Mutations in a minibinder against an SH2 domain-containing protein

The target was an SH2 domain-containing protein from Atherinomorphae, possibly a single domain of it: MVQLPDSVFIESTETSFVEKLFKDEPIPPQDGLYGIRNSGTKTSKVLVVWDTSIGKARNYRLFEENGCIFLESELTFPNLSALIEHYHCHPLPHHGSLCLQKPYSRTLSF

The starting minibinder was: GPGAAAAGDYLSERELAEYHREYIPEFRRLFRRVEGNPALYDELQGLVDDLNEVDNESQLRAFQRRFERTRRRVAQ

This is the structural model for those sequences.
């Protein structure tokens, strides 16, 4: 079962803010680095995943219906951890070889 | 509140899910048709990104216009 650091939940409605956090780290962001931001209305969450091939992040709205969570309704999961575990091992929809890898971790350095 | 003339109308989560379900089969069909065309393949991926970022009617309409232009290019 995947455990997520609190830092993966980013208090922003903007993909560009998440991208800045990724790029502010000393080591360039790698494929599959991910964070979770708020949607523009703050009523849902958006999975933000780094894609080195374009030097930008991809976005996947996280839908919740009938006690399930999903990126596309054809494949649903009982919770966020299950969704993340699946897409660690399988490509994200429509983006070929891109899988979830490391959750964004805030730097706790002094 | 909402209702600033420039803000556009936010879509509910239910409406966003319904639009998403409507477009995903269309995306799957289009991706199969452009399998040998990297430029169109990349364009379709950008459209998926746009759809996933839609929050309001103005953004939805902008997405729909871009989607229709791309669909016509794929048909050619």
């Amino acid at each position: 079962m995947v455990q997520l650091p609190d830092s993966v939940f980013i208090e922003s409605t903007e993909t560009s803010f998440v991208e800045k956090l990724f790029k502010d780290e000393p080591i360039p962001p790698q494929d599959g680095l991910y964070g979770i931001r708020n949607s523009g209305t703050k009523t849902s969450k958006v999975l933000v995943v780094w894609d080195t091939s374009i030097g930008k992040a991809r976005n996947y709205r996280l839908f919740e219906e009938n006690g399930c969570i999903f990126l596309e309704s054809e494949l649903t999961f009982p919770n966020l951890s299950a969704l993340i575990e699946h897409y660690h091992c399988h490509p994200l929809p429509h983006h070929g070889s891109l899988c979830l890898q490391k959750p964004y971790s805030r730097t706790l350095s002094f | 509140g909402p209702g600033a003339a420039a803000a556009g109308d936010y879509l509910s989560e239910r409406e966003l899910a319904e639009y998403h379900r409507e477009y995903i089969p269309e995306f799957r069909r289009l991706f199969r048709r452009v399998e040998g065309n990297p430029a169109l393949y990349d364009e379709l991926q950008g459209l998926v990104d746009d759809l996933n970022e839609v929050d309001n009617e103005s953004q939805l309409r902008a997405f729909q216009r871009r989607f229709e232009r791309t669909r016509r290019r794929v048909a050619q």

All structures and binding changes here were computed, not measured, and reflect a model's assessment of each variant's interface.

The first step was R21F, and predicted affinity fell far below that of the parent, the best design up to that point. In the binder's first helix, R21 had formed a salt bridge with target E65 and packed against target S73. Phenylalanine offers no charge or hydrogen bond to these polar partners, a likely reason that the variant could not be placed with confidence.

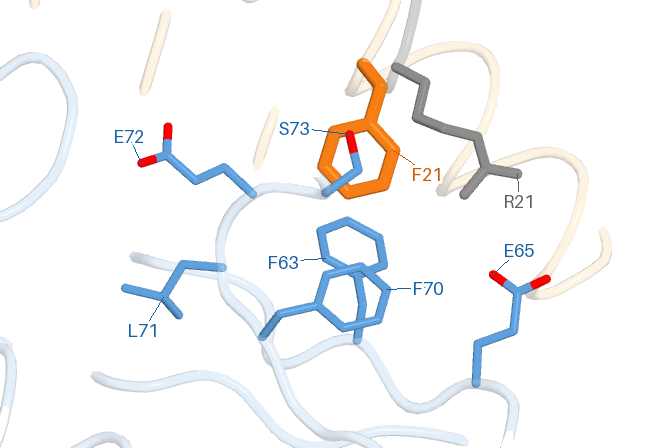
R21F near target E65, F70 and S73, with the old side chain in gray, the new one in orange and target residues in blue. Here and below, any dashes link polar atoms that lie close in one sampled model; only those that persist from model to model count as bonds in the text.

With E13R, the binder was expected to lose much of its affinity. E13, also in the first helix, had hydrogen-bonded to the target's loop residues T43 and S44 and paired with its R61. The variant had no reliable binding mode, plausibly because the mutation set one positive charge against another.

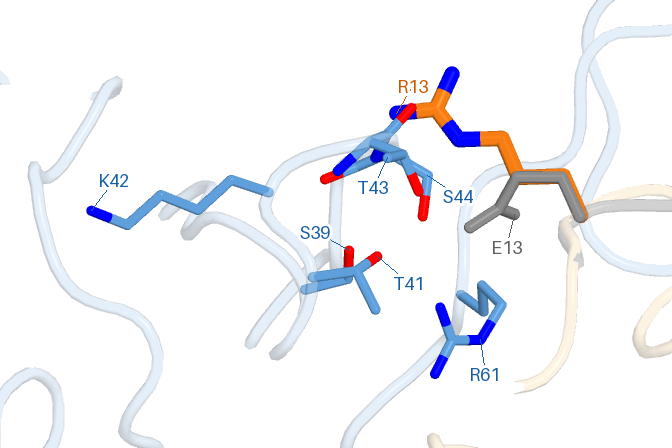
E13R laid onto the parent's pose, with target T43, S44 and R61.

Upon H20D, the modelled complex formed less readily. H20 had rested against F63, on a target strand, from the binder's first helix. Aspartate is shorter, charged and a poor partner for an aromatic ring, so lost packing is a reasonable explanation, though the model gave no trustworthy structure to check it against.

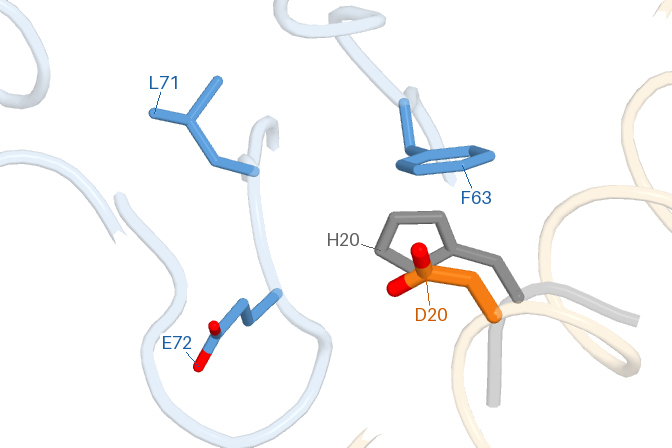
H20D with target F63, L71 and E72.

Introducing D55Q lowered the predicted affinity. From the loop after the binder's second helix, D55 had hydrogen-bonded to the backbone of target G40 and formed a salt bridge with R61. Glutamine can still hydrogen-bond, but it is longer and neutral, and the variant's placement became uncertain. Together with E13R, this suggested that R61 favors acidic neighbors.

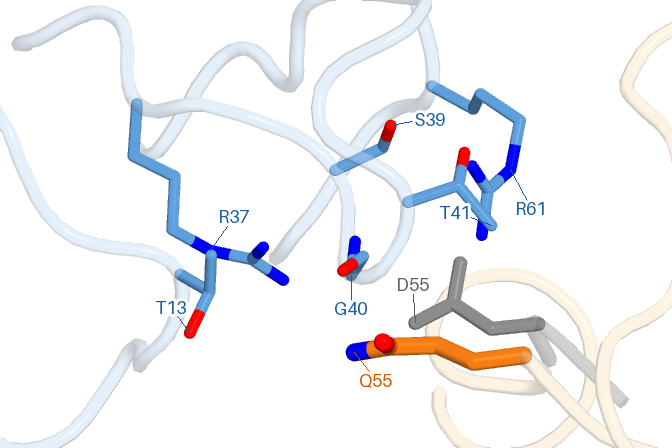
D55Q with target R37, G40, T41 and R61.

The R21H variant fell well short of the parent in predicted binding. Histidine is polar, but it is mostly uncharged and lacks arginine's reach, so it probably could not maintain the salt bridge to target E65. As with phenylalanine, no convincing complex emerged.

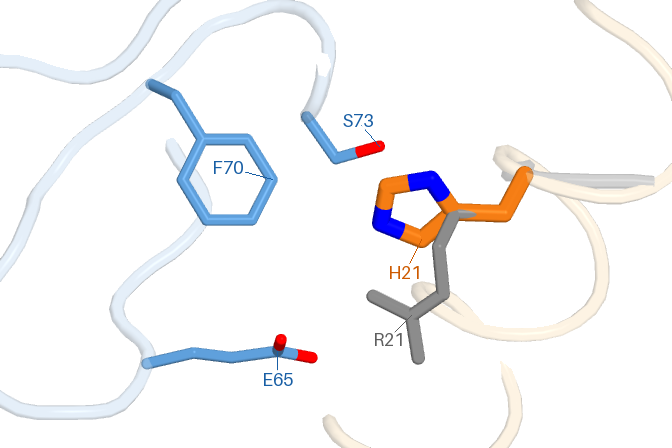
R21H laid onto the parent's pose, with target E65, F70 and S73.

In silico, D49T brought a steep decline in affinity. D49, in the binder's second helix, had both packed against target R58 and paired with its charge. Threonine is neutral and branches close to the backbone, which presumably suited that arginine poorly. The model settled on no dependable arrangement.

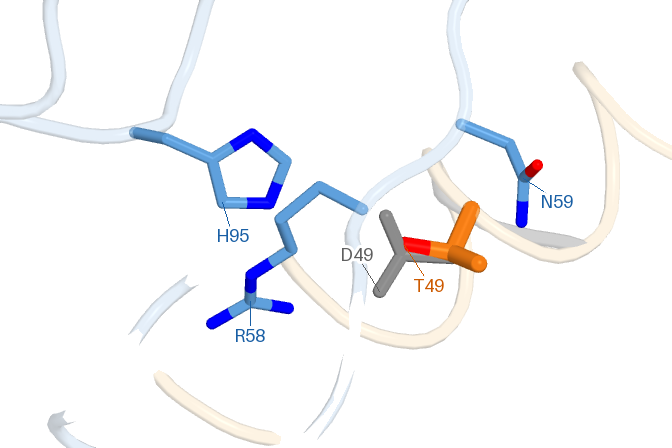
D49T laid onto the parent's pose, with target R58, N59 and H95.

A binder carrying D49W was predicted to bind far more weakly than the parent. Tryptophan can stack against arginine in principle, but here it left the docking unresolved. Since small and large neutral replacements fared alike, the aspartate's charge or its close fit beside target R58 appeared to matter.

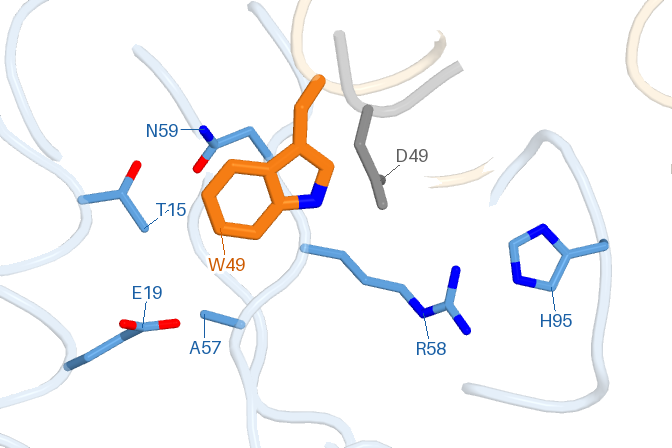
D49W with target A57, R58, N59 and H95.

Upon E53R, the computed complex formed much less readily. E53, at the end of the binder's second helix, had hydrogen-bonded to target N59 and packed against it. No credible pose was found for the arginine variant, whose long, positive side chain may have been unwelcome near target R37 and R61. The starting design was still the parent.

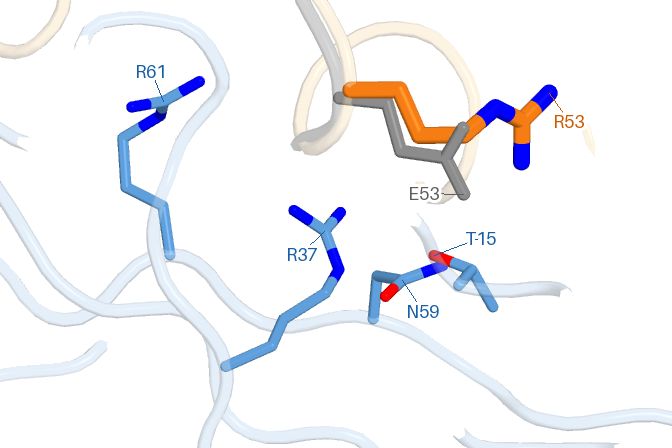
E53R laid onto the parent's pose, with target T15, R37, N59 and R61.

Introducing I24M raised the predicted affinity, and the variant became the parent. In the first helix, I24 had packed against target E72, whereas M24 lay against H94 in a different target loop. Methionine's flexible, unbranched chain could reach the histidine ring, probably a better partner for a nonpolar group than the glutamate had been.

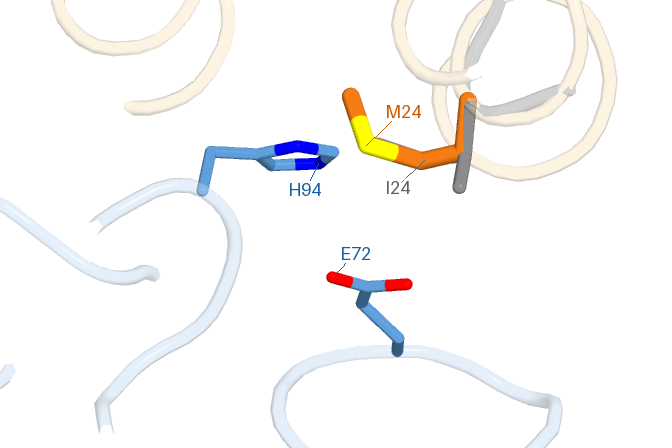
I24M with target E72 and H94.

F31M roughly matched the parent in predicted binding and was not kept. Both side chains at this first-helix position packed on target H94, and in the variant the binder's R28 did so too. An aromatic ring was apparently not required here.

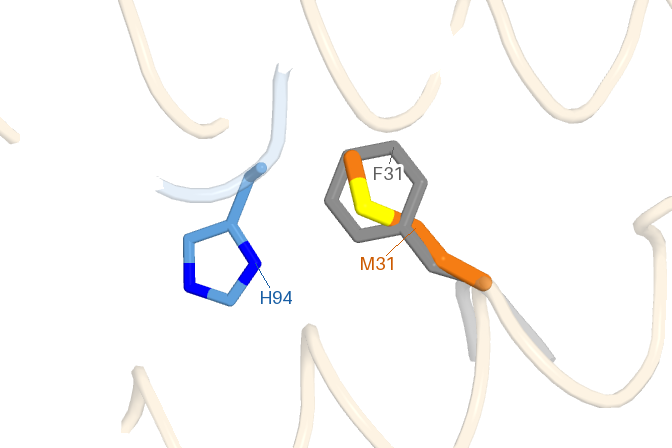
F31M with target H94.

In silico, the affinity of Y10F was on par with the parent's, which stayed in place. Y10, in the loop before the binder's first helix, had leaned on target T41, and phenylalanine did the same. The mutation removed only the hydroxyl, which seemed to contribute little.

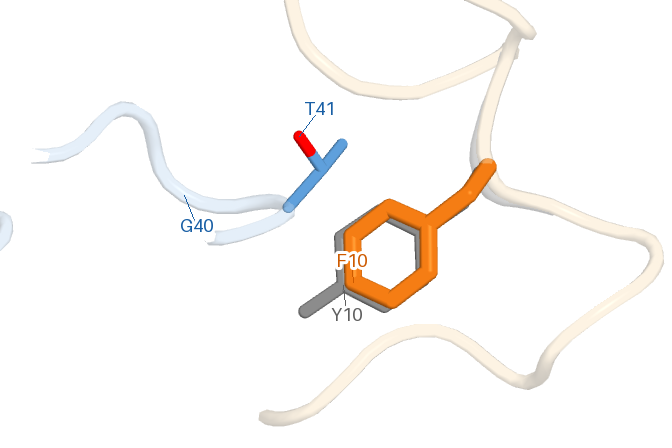
Y10F with target G40 and T41.

With R21E, affinity was expected to fall, and the mutation was dropped. E21 still packed on target S73 and hydrogen-bonded to it, but the salt bridge to E65 was gone. Elsewhere, binder Y10 gained contact with target G40 and binder E53 hydrogen-bonded to target T15, while binder H20 left target E72. Every replacement tried for R21 had removed its positive charge and done worse, pointing to the E65 pairing as the likely common cause.

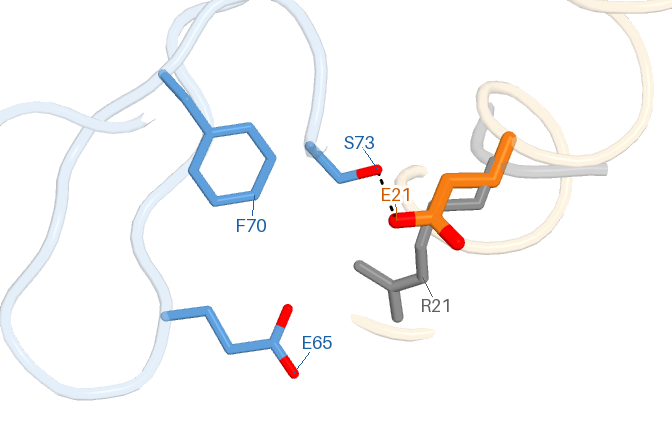
R21E with target E65, F70 and S73.

Upon F31N, the modelled complex formed about as readily as before, and the parent was retained. The small, polar asparagine only grazed target H94. Binder R28 again picked up contact with that histidine, while binder Q45 lost its hydrogen bond and packing with target R58. Position 31 therefore looked tolerant, perhaps because other binder residues already covered H94.

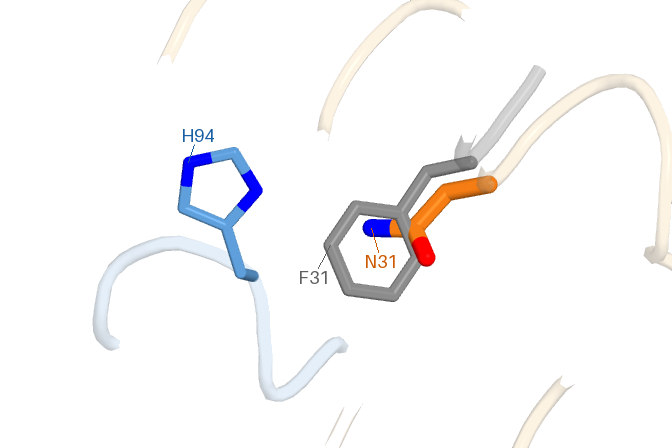
F31N with target H94.

Introducing A17L improved predicted affinity, and the mutation was carried forward alongside I24M. A17, in the first helix, had touched only target F63. Leucine kept that contact and extended to E65 and F70, so it probably filled space over an aromatic patch that alanine had left open. Binder R21 also gained a hydrogen bond to target S73, although binder H20 lost contact with target E72.

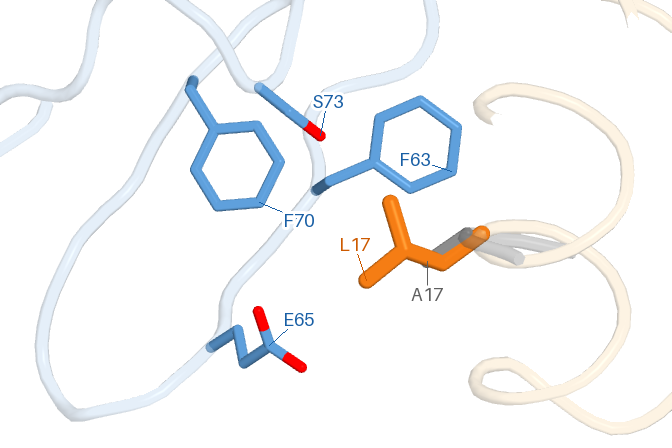
A17L with target F63, E65, F70 and S73.

N52D greatly underperformed the parent in predicted binding and was discarded. From the second helix, N52 had hydrogen-bonded to the backbone of target N59 and packed on N59 and Y60. D52 lost these contacts and showed only a backbone hydrogen bond with target R61. The two side chains are nearly the same size, but aspartate cannot donate a hydrogen bond, so the amide was probably what this target strand needed.

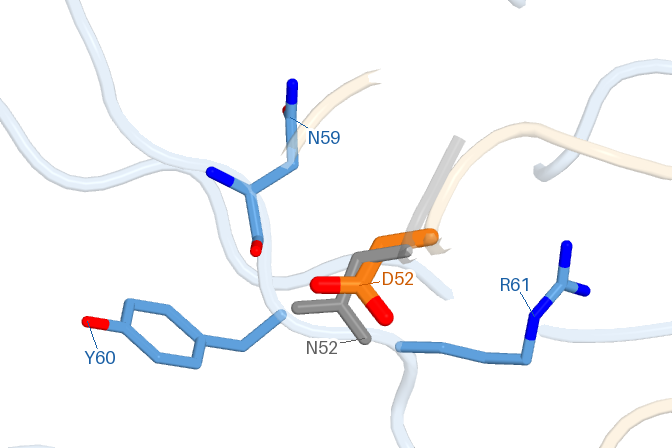
N52D with target N59, Y60 and R61.

In silico, E53T improved on the parent's affinity, and it joined I24M and A17L. Threonine gave up the hydrogen bond to target N59 but still packed against it. Binder D49 gained a hydrogen bond to the backbone of N59 and binder D55 came to rest on target T41, while binder Q45 lost contact with target H95. The shorter side chain may have let this region settle against the target. Set beside E53R, the result suggested that the earlier loss came from arginine's bulk or charge, since the glutamate itself was dispensable.

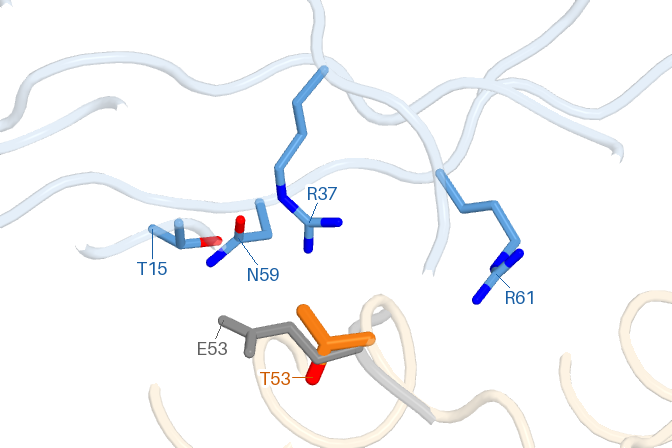
E53T with target T15, R37, N59 and R61.

With G46D, predicted affinity held about steady, and the mutation was not adopted. G46, in the second helix, had scarcely reached target R58, and the aspartate formed a salt bridge with it. The contacts do not explain why this brought no gain, though R58 was already engaged by binder Q45 and D49.

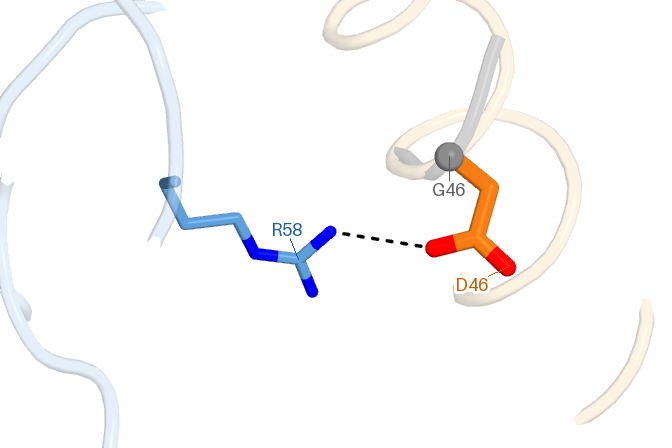
G46D with target R58.

The best design carried A17L+I24M+E53T and was predicted to bind far better than the starting one, with a confidently modelled interface: GPGAAAAGDYLSERELLEYHREYMPEFRRLFRRVEGNPALYDELQGLVDDLNTVDNESQLRAFQRRFERTRRRVAQ

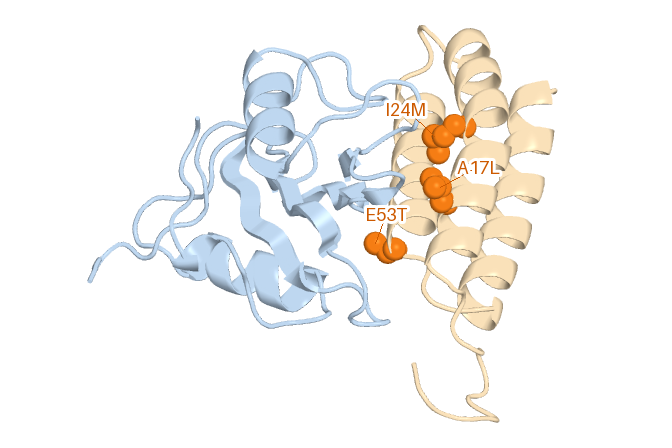
The final complex, with the target in pale blue, the binder in pale orange and the side chains that differ from the start as orange spheres.

For this target, the predictions favored keeping a set of well-matched polar residues. Binder E13 and D55 supplied negative charge for target R61 and hydrogen bonds to the loop running from G40 to S44. Binder R21 supplied a long, positive side chain for target E65 and S73. Along the target strand, D49 and N52 hydrogen-bonded to the backbone of N59, with D49 also lying against R58. Their early salt bridge was absent from the final model, so the value of D49 may lie in fit as much as in charge. Binder R28 paired with target E74, and Q45, V48 and V54 also made contacts, but none of these was tested by mutation.

The predicted gains came from uncharged side chains that fitted their surroundings: leucine at binder position 17 over target F63 and F70, methionine at 24 against target H94, and a compact threonine at 53 beside target N59. Histidine at 20, resting on F63, was preferred to aspartate. Positions 10, 31 and 46 tolerated the changes tried without benefiting from them.

The predictions argued against arginine at binder positions 13 or 53, near the target's own arginines, and against removing the charge at 21 or 55. They also disfavored threonine or tryptophan at 49 and swapping the amide at 52 for an acid. An additional salt bridge to R58 was not enough by itself to improve predicted binding.